The target was the flagella basal body P-ring formation protein FlgA C-terminal domain-containing protein from Listeria booriae.

Target sequence: MNIIKKGGVVRAKKPIILLKRNGISISYAAGTKFKVEKIMNSNILKVKPLGEDVFGTLRVENLEVIR

Starting minibinder sequence: DLARFSALLAKNPTVKPSKDGKDTYEIYNKDGKFVVKLTVDLKFGVAFMDAAPKVKAKDLNEVYAAVLKTFEKVLPPDVLKGGPHFSVAKPQNQ

The two are predicted to dock like this:
């Protein structure tokens, strides 16, 4: 059982692409770490790649909690 | 409104509703090959795409453009101003 919390760190299980509304896409390899900025619901997290000023919305099923 | 989003998105000939939920769609290219499973949340203005193995960039870009166009028609201005947000999960080693 993994516990996801605001301020926690999660890792992408798969390669992830964040698509910005201005048409810019940013690719992240599997294993990329994200900080949990907000738990929007049980399946949806607002996240920020560690060390970057970029926000994205990802599904929990594509993430794993880092201990 | 999810019903309006569905109706507008369905004008694209390669979109099929998914049995997995009312907010989920299976999108195919002109050759009938599966491109993505699309899940949307209109409250937050987000679209999640689970891409097919070995998806072509052209097909993915066409899906993105169609969904963005549809979002621009159905999302409230305040949601559209703060988003929309798209993410794609791809199988490892395309």
């Amino acid at each position: 059982m993994n516990i996801i919390k605001k301020g926690g760190v999660v890792r992408a299980k798969k390669p992830i692409i964040l698509l910005k509304r201005n048409g810019i896409s940013i690719s992240y390899a599997a294993g990329t770490k994200f900080k949990v900025e907000k738990i929007m619901n049980s399946n949806i997290l607002k996240v920020k790649p560690l060390g970057e000023d970029v926000f994205g919305t990802l599904r929990v099923e594509n993430l794993e909690v880092i201990r | 409104d999810l019903a309006r989003f569905s109706a507008l998105l369905a004008k694209n000939p390669t979109v099929k509703p998914s049995k997995d939920g009312k907010d989920t769609y299976e999108i195919y290219n002109k050759d009938g090959k599966f491109v993505v499973k699309l899940t949307v949340d209109l409250k937050f203005g987000v679209a999640f795409m689970d891409a097919a193995p070995k998806v072509k960039a052209k097909d993915l870009n066409e899906v993105y453009a169609a969904v963005l166009k549809t979002f621009e028609k159905v999302l409230p201005p305040d949601v559209l101003k703060g988003g929309p947000h798209f993410s794609v999960a791809k199988p490892q080693n395309q």

All structures and binding outcomes described here were computed, and none was measured in an assay.

The first design carried Y64H, and predicted binding improved greatly over the start. From the binder's second helix, the tyrosine had rested against target L19 and hydrogen-bonded to the backbone of target K20. Histidine kept the L19 contact without that bond, while binder H85 came into contact with target T57. The smaller ring may have let the neighboring surfaces settle together. This design became the baseline.

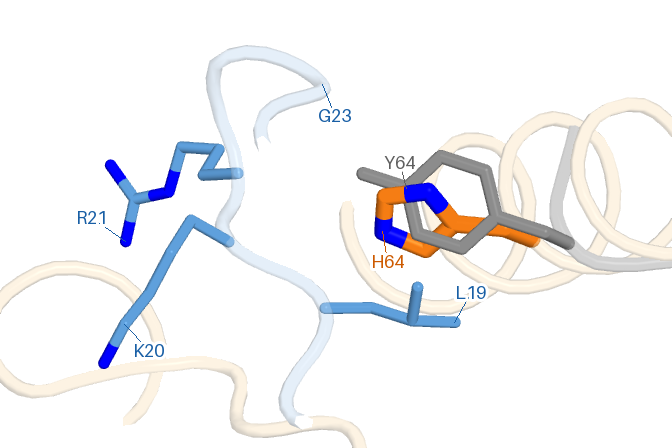
Y64H near target L19, K20, R21 and G23, with the old side chain in gray, the new one in orange and target residues in blue. Throughout, dashed lines are the polar contacts of just the one model drawn; the text goes by what most predictions agree on, which may be fewer bonds.

With L60V/H64E, the complex was predicted to form far less readily than with the baseline. Both positions lay in the second helix, where L60 had grazed target I17 and H64 had covered target L19. The variant could not be placed reliably, so there were no new contacts to read. A carboxylate beside a leucine seemed the likelier problem, although the two changes were not separated.

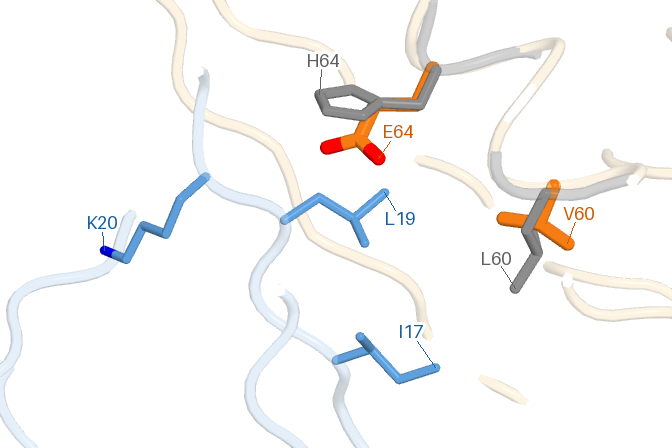
L60V/H64E laid onto the baseline's pose, with target I17, L19 and K20.

After L68D/K90Y, modelled binding moved sharply downward from the baseline. In the second helix, D68 still lay against target R21 and added a salt bridge to it. In the loop after the fifth strand, Y90 kept the lysine's backbone hydrogen bond to target P15 and its packing against P15 and I17. The visible loss was a hydrogen bond from the backbone of binder G83 to target R21. These contacts hardly explained so large a drop, but they showed that a new salt bridge was no guarantee of a gain.

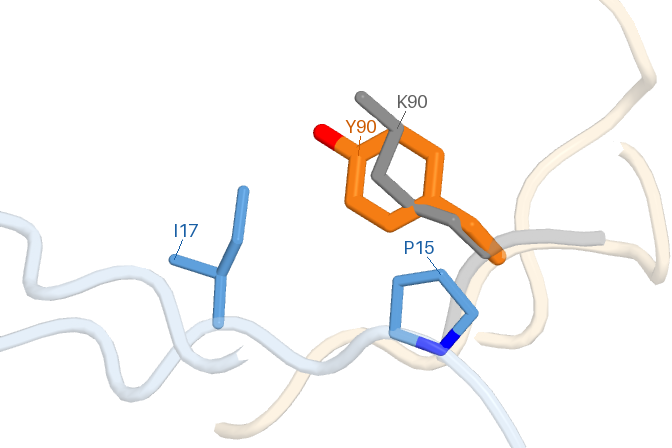
K90Y beside target P15 and I17.

The model suggested that D50E/H85W/F86Y/K90R left affinity far lower than before. All four residues had touched the target: D50 in the fourth strand paired with R59, H85 and F86 in the fifth lay against T57 and L19 respectively, and K90 met P15 and I17. No dependable binding mode emerged. Every replacement was larger, so crowding was plausible, but no single change could be blamed.

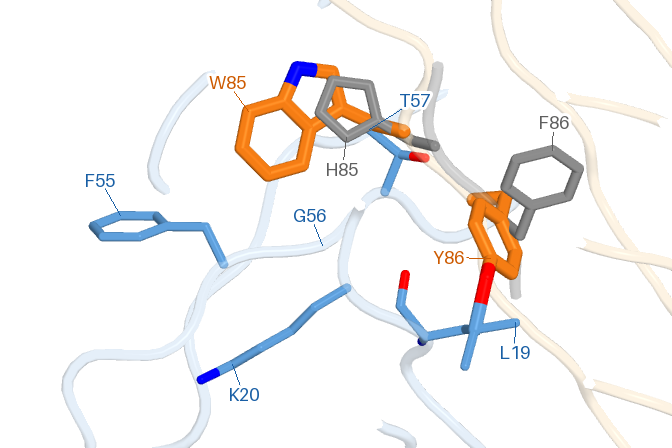
H85W/F86Y with target L19, K20, F55, G56 and T57.

For the F44K variant, binding was expected to be much weaker than the baseline's. The phenylalanine had reached from a binder loop onto target M40 and N41, and with lysine there the model found no convincing arrangement of the two chains. An aromatic ring packs well against methionine, and a flexible, charged side chain probably could not replace that nonpolar contact.

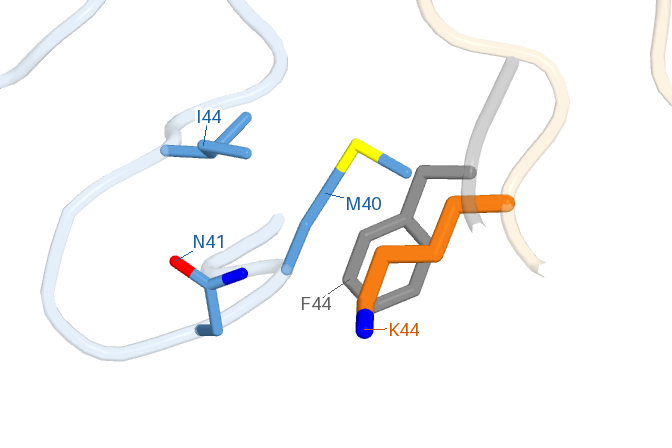
F44K with target M40, N41 and I44.

The D41N/K90L changes enhanced predicted affinity. In the third strand, binder N41 lay against target I44 as the aspartate had, and L90 preserved the backbone bond to target P15 and the packing on P15 and I17. Binder F44 now also reached target I44, while binder H85 left target T57. Each change removed a charge beside a nonpolar patch, which may have made burial easier, though their shares were unknown. Both joined Y64H in the baseline.

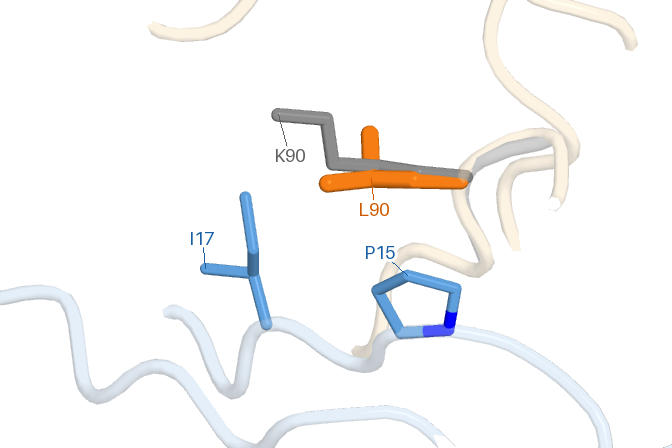
K90L beside target P15 and I17.

With Q92E, predicted binding was essentially unchanged. In the binder's C-terminal loop, the glutamine had hydrogen-bonded to the backbone of target K13, whereas glutamate only brushed target K13 and P15. That bond apparently contributed little, and the change was not kept.

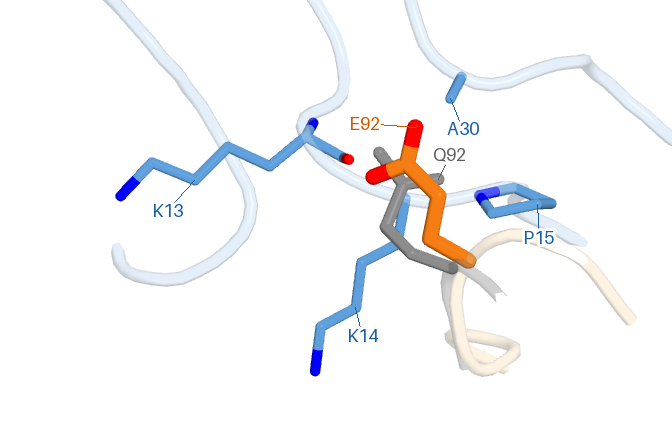
Q92E with target K13, K14, P15 and A30.

On making F48V/D50E, the modelled complex formed much less readily. From the fourth strand, F48 had spanned target I44, T57, L58 and R59, while D50 formed a salt bridge to target R59 close to the like charge of target E61. The variant had no trustworthy placement. Valine probably could not cover the surface that the ring had, although the longer acid at position 50 might also have contributed.

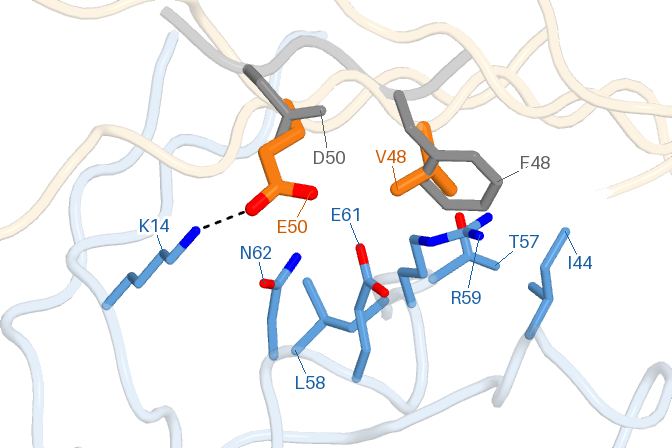
F48V/D50E with target K14, I44, T57, L58, R59, E61 and N62.

According to the model, binding after L68V/F86H moved downward. The shorter V68 no longer held contact with target R21, and the backbone of binder G83 lost its bond to that arginine. H86 retained the backbone hydrogen bond with target L19 but gave up the phenylalanine's packing against it. Since the strand pairing survived, lost contacts around target L19 and R21 were the likely cost.

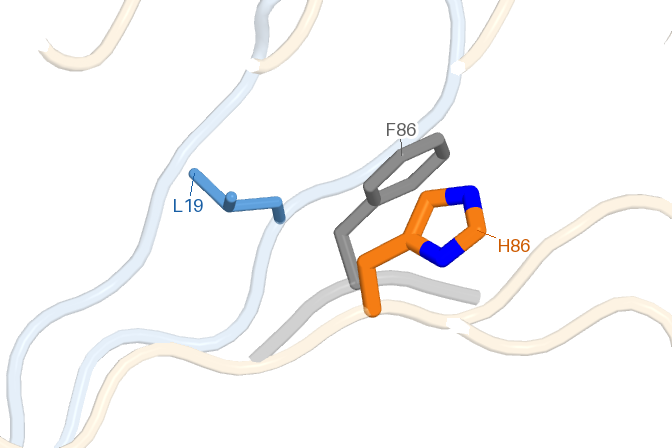
F86H beside target L19.

The calculation suggested that P13L/A89V left affinity higher than before. Binder position 13, in a loop, made no lasting target contact as either residue. In the fifth strand, A89 had only skimmed target K14, P15, I16 and N62, and valine now packed against K14 and N62. Valine suits a strand and adds nonpolar surface, which offered a reasonable explanation, though an indirect effect of P13L remained possible. Both changes were carried forward.

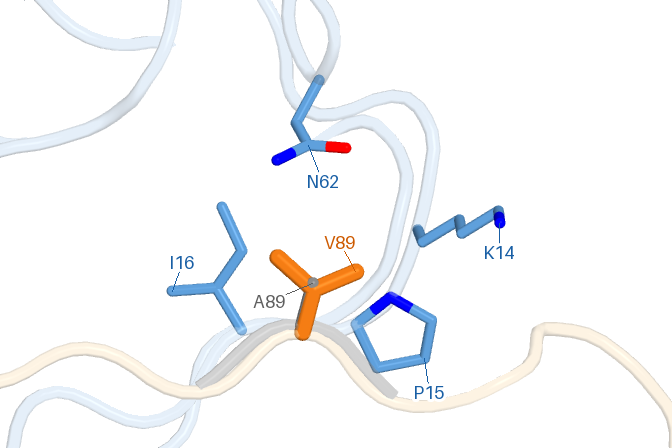
A89V with target K14, P15, I16 and N62.

For M49L/F86T, expected binding was weaker than that of the updated baseline. M49 had reached target L19 from the fourth strand, and leucine did not sustain that contact. T86 kept both the backbone bond and some packing with L19, but with a much smaller side chain. Together the changes probably left this target leucine less well covered.

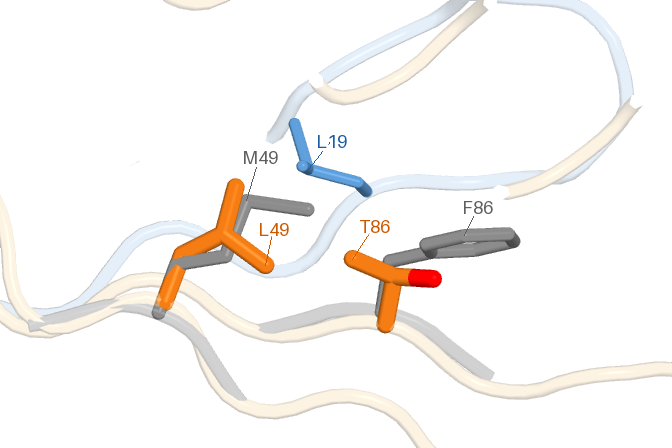
M49L/F86T around target L19.

The F48I/H64L/V89A/L90F combination greatly reduced computed affinity. I48 still met the same target residues, adding a backbone hydrogen bond to R59, and L64 stayed on target L19. However, A89 gave up the valine's packing, and F90 kept its backbone bond to target P15 but packed only against I17. Binder N41 and F44 both left target I44, and binder M49 left target L19. New hydrogen bonds from binder T39 and D50 to target R59 and N62, respectively, apparently could not compensate for the thinner packing.

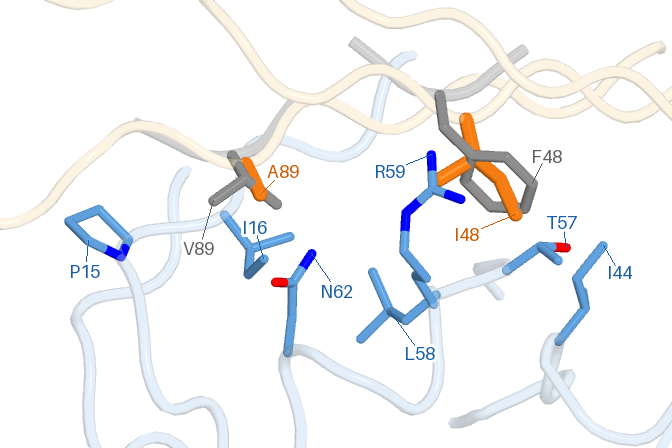
F48I/V89A with target P15, I16, I44, T57, L58, R59 and N62.

With S87Q, predicted binding weakened greatly. The serine, in the fifth strand, had hydrogen-bonded to the backbone of target T57. Glutamine lost that bond and lay against target L18 and L58 instead. Binder M49 also came off target L19, although binder H64 gained a bond to the backbone of target K20. The site seemed to suit a short hydroxyl, with the longer amide overshooting its partner.

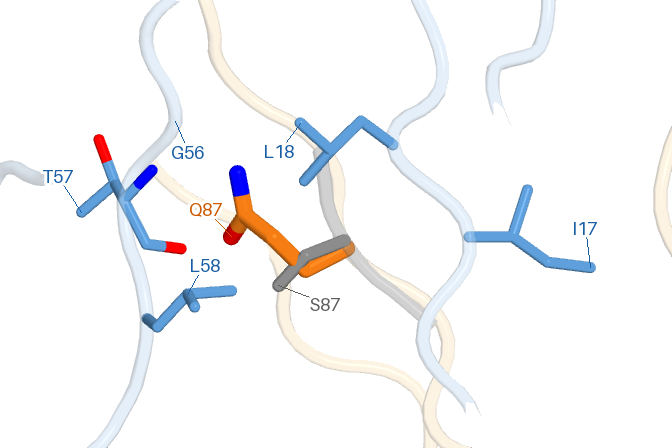
S87Q with target I17, L18, G56, T57 and L58.

Given F44S/S87N, the complex was predicted to form far less readily. The changes removed the ring that had covered target M40, N41 and I44, along with the hydroxyl that had bonded to target T57, and the model could not dock the variant with confidence. This agreed with the single changes at both positions, without showing whether asparagine alone would have been tolerated.

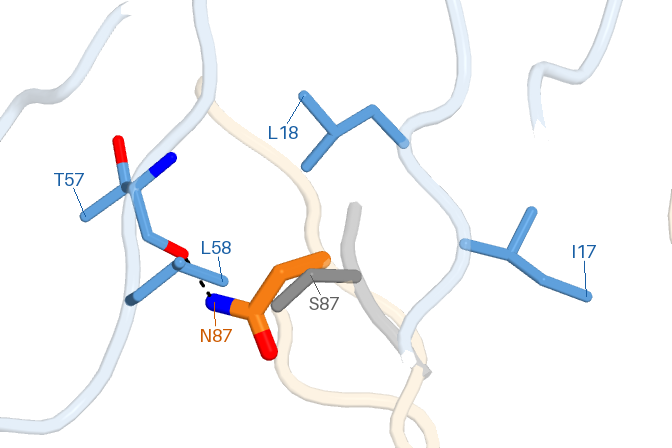
S87N with target I17, L18, T57 and L58.

After M49L/N61K/G82K/Q92E, modelled binding moved upward. L49 only grazed target L19, where methionine had packed against it. Binder positions 61 and 82, in the second and third helices, had no persistent target contact before or after. Q92 had brushed target K13, K14, P15 and A30, and E92 brushed only P15. The contacts did not explain the gain, and Q92E alone had earlier been neutral. All four changes entered the baseline.

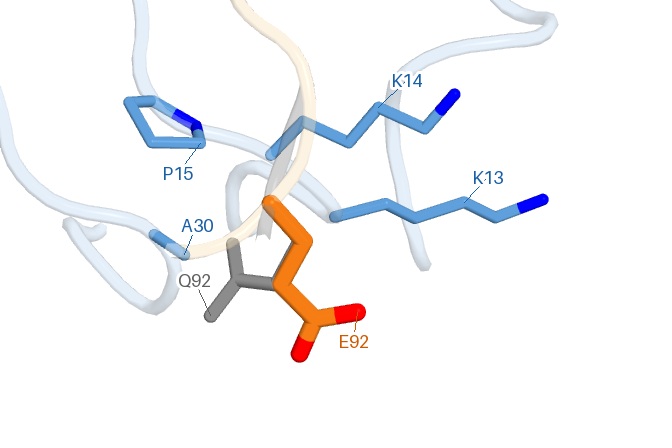
Q92E with target K13, K14, P15 and A30.

The model indicated that F48I left affinity much lower than before. Isoleucine retained target I44, L58 and R59 but no longer reached T57. The effect also spread: binder N41 lost target I44, and binder F44 lost target N41 and I44. Binder D20 and T24 gained hydrogen bonds to target R59, with D20 approaching the like charge of target E61. The broad phenyl ring thus appeared to help seat its neighbors as well as make its own contacts.

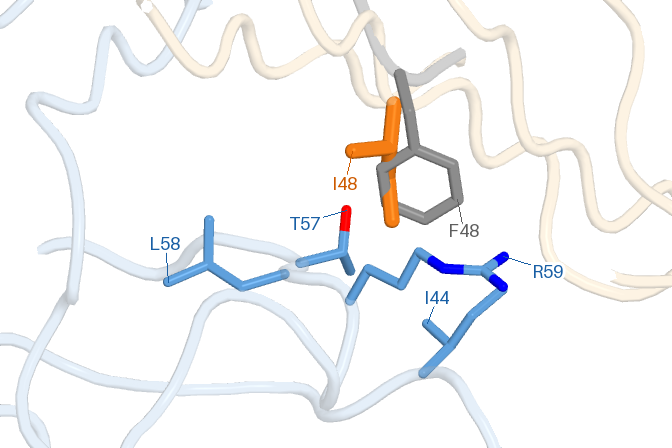
F48I with target I44, T57, L58 and R59.

The L90E substitution sharply reduced predicted affinity. Leucine had packed against target P15 and I17 and made a backbone hydrogen bond with P15. Glutamate lost that bond and only skimmed target K14, P15 and I17, while binder H85 gained a hydrogen bond to target T57. A carboxylate probably resisted burial on this nonpolar patch and loosened the end of the strand. The original lysine, though also charged, had a longer hydrocarbon stem to lay across it.

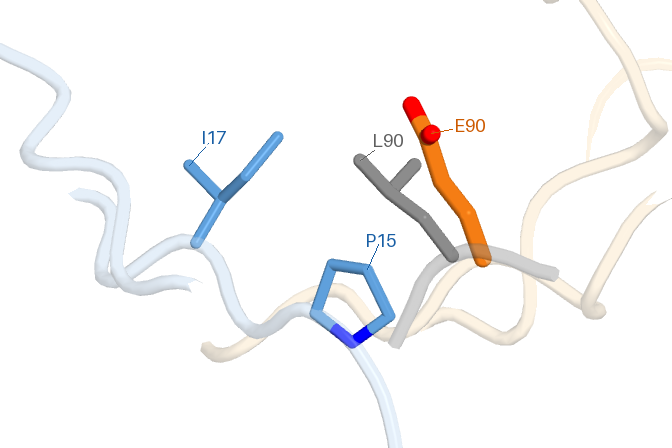
L90E beside target P15 and I17.

The best design overall was therefore P13L/D41N/M49L/N61K/Y64H/G82K/A89V/K90L/Q92E. It was predicted to bind far better than the start, with a confidently modelled interface.

Final sequence: DLARFSALLAKNLTVKPSKDGKDTYEIYNKDGKFVVKLTVNLKFGVAFLDAAPKVKAKDLKEVHAAVLKTFEKVLPPDVLKKGPHFSVVLPENQ

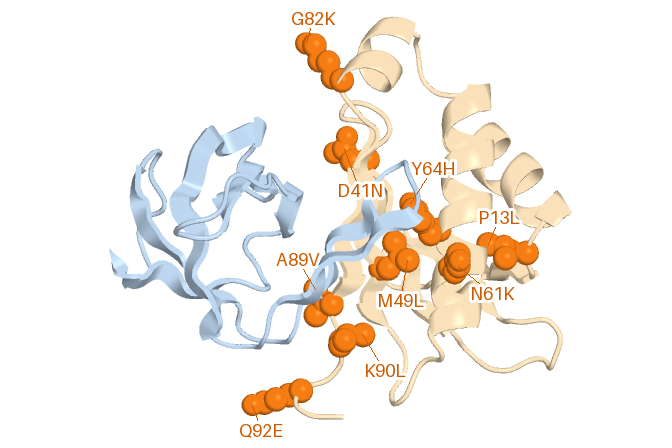
The final complex, with the target in pale blue, the binder in pale orange and side chains that differ from the start as orange spheres.

The predictions favored a binder that paired its fifth strand and the following loop with the target, through backbone bonds from F86, V88 and L90 to target L19, I17 and P15. Along that stretch they favored phenylalanine at 86, a small serine at 87 to reach the backbone of target T57, and nonpolar side chains at 88 to 90. A second patch rested on two aromatic rings, binder F48 over target I44 and T57 to R59, and binder F44 over target M40, N41 and I44. Around them, binder V46 met target T57, a neutral binder N41 met target I44, and binder D50 paired with target R59. On the second helix, histidine was preferred to tyrosine at 64 beside target L19, and leucine was retained at 68 against target R21.

The clearest things to avoid, each isolated by a single change, were lysine at 44, isoleucine at 48, glutamine at 87 and glutamate at 90. The preferences at 41, 50, 68, 86 and 89 came from combined changes and were less certain, and 46 and 88 were never varied. Overall, the predictions favored keeping the strand pairing and nonpolar coverage intact over trading them for new hydrogen bonds or salt bridges.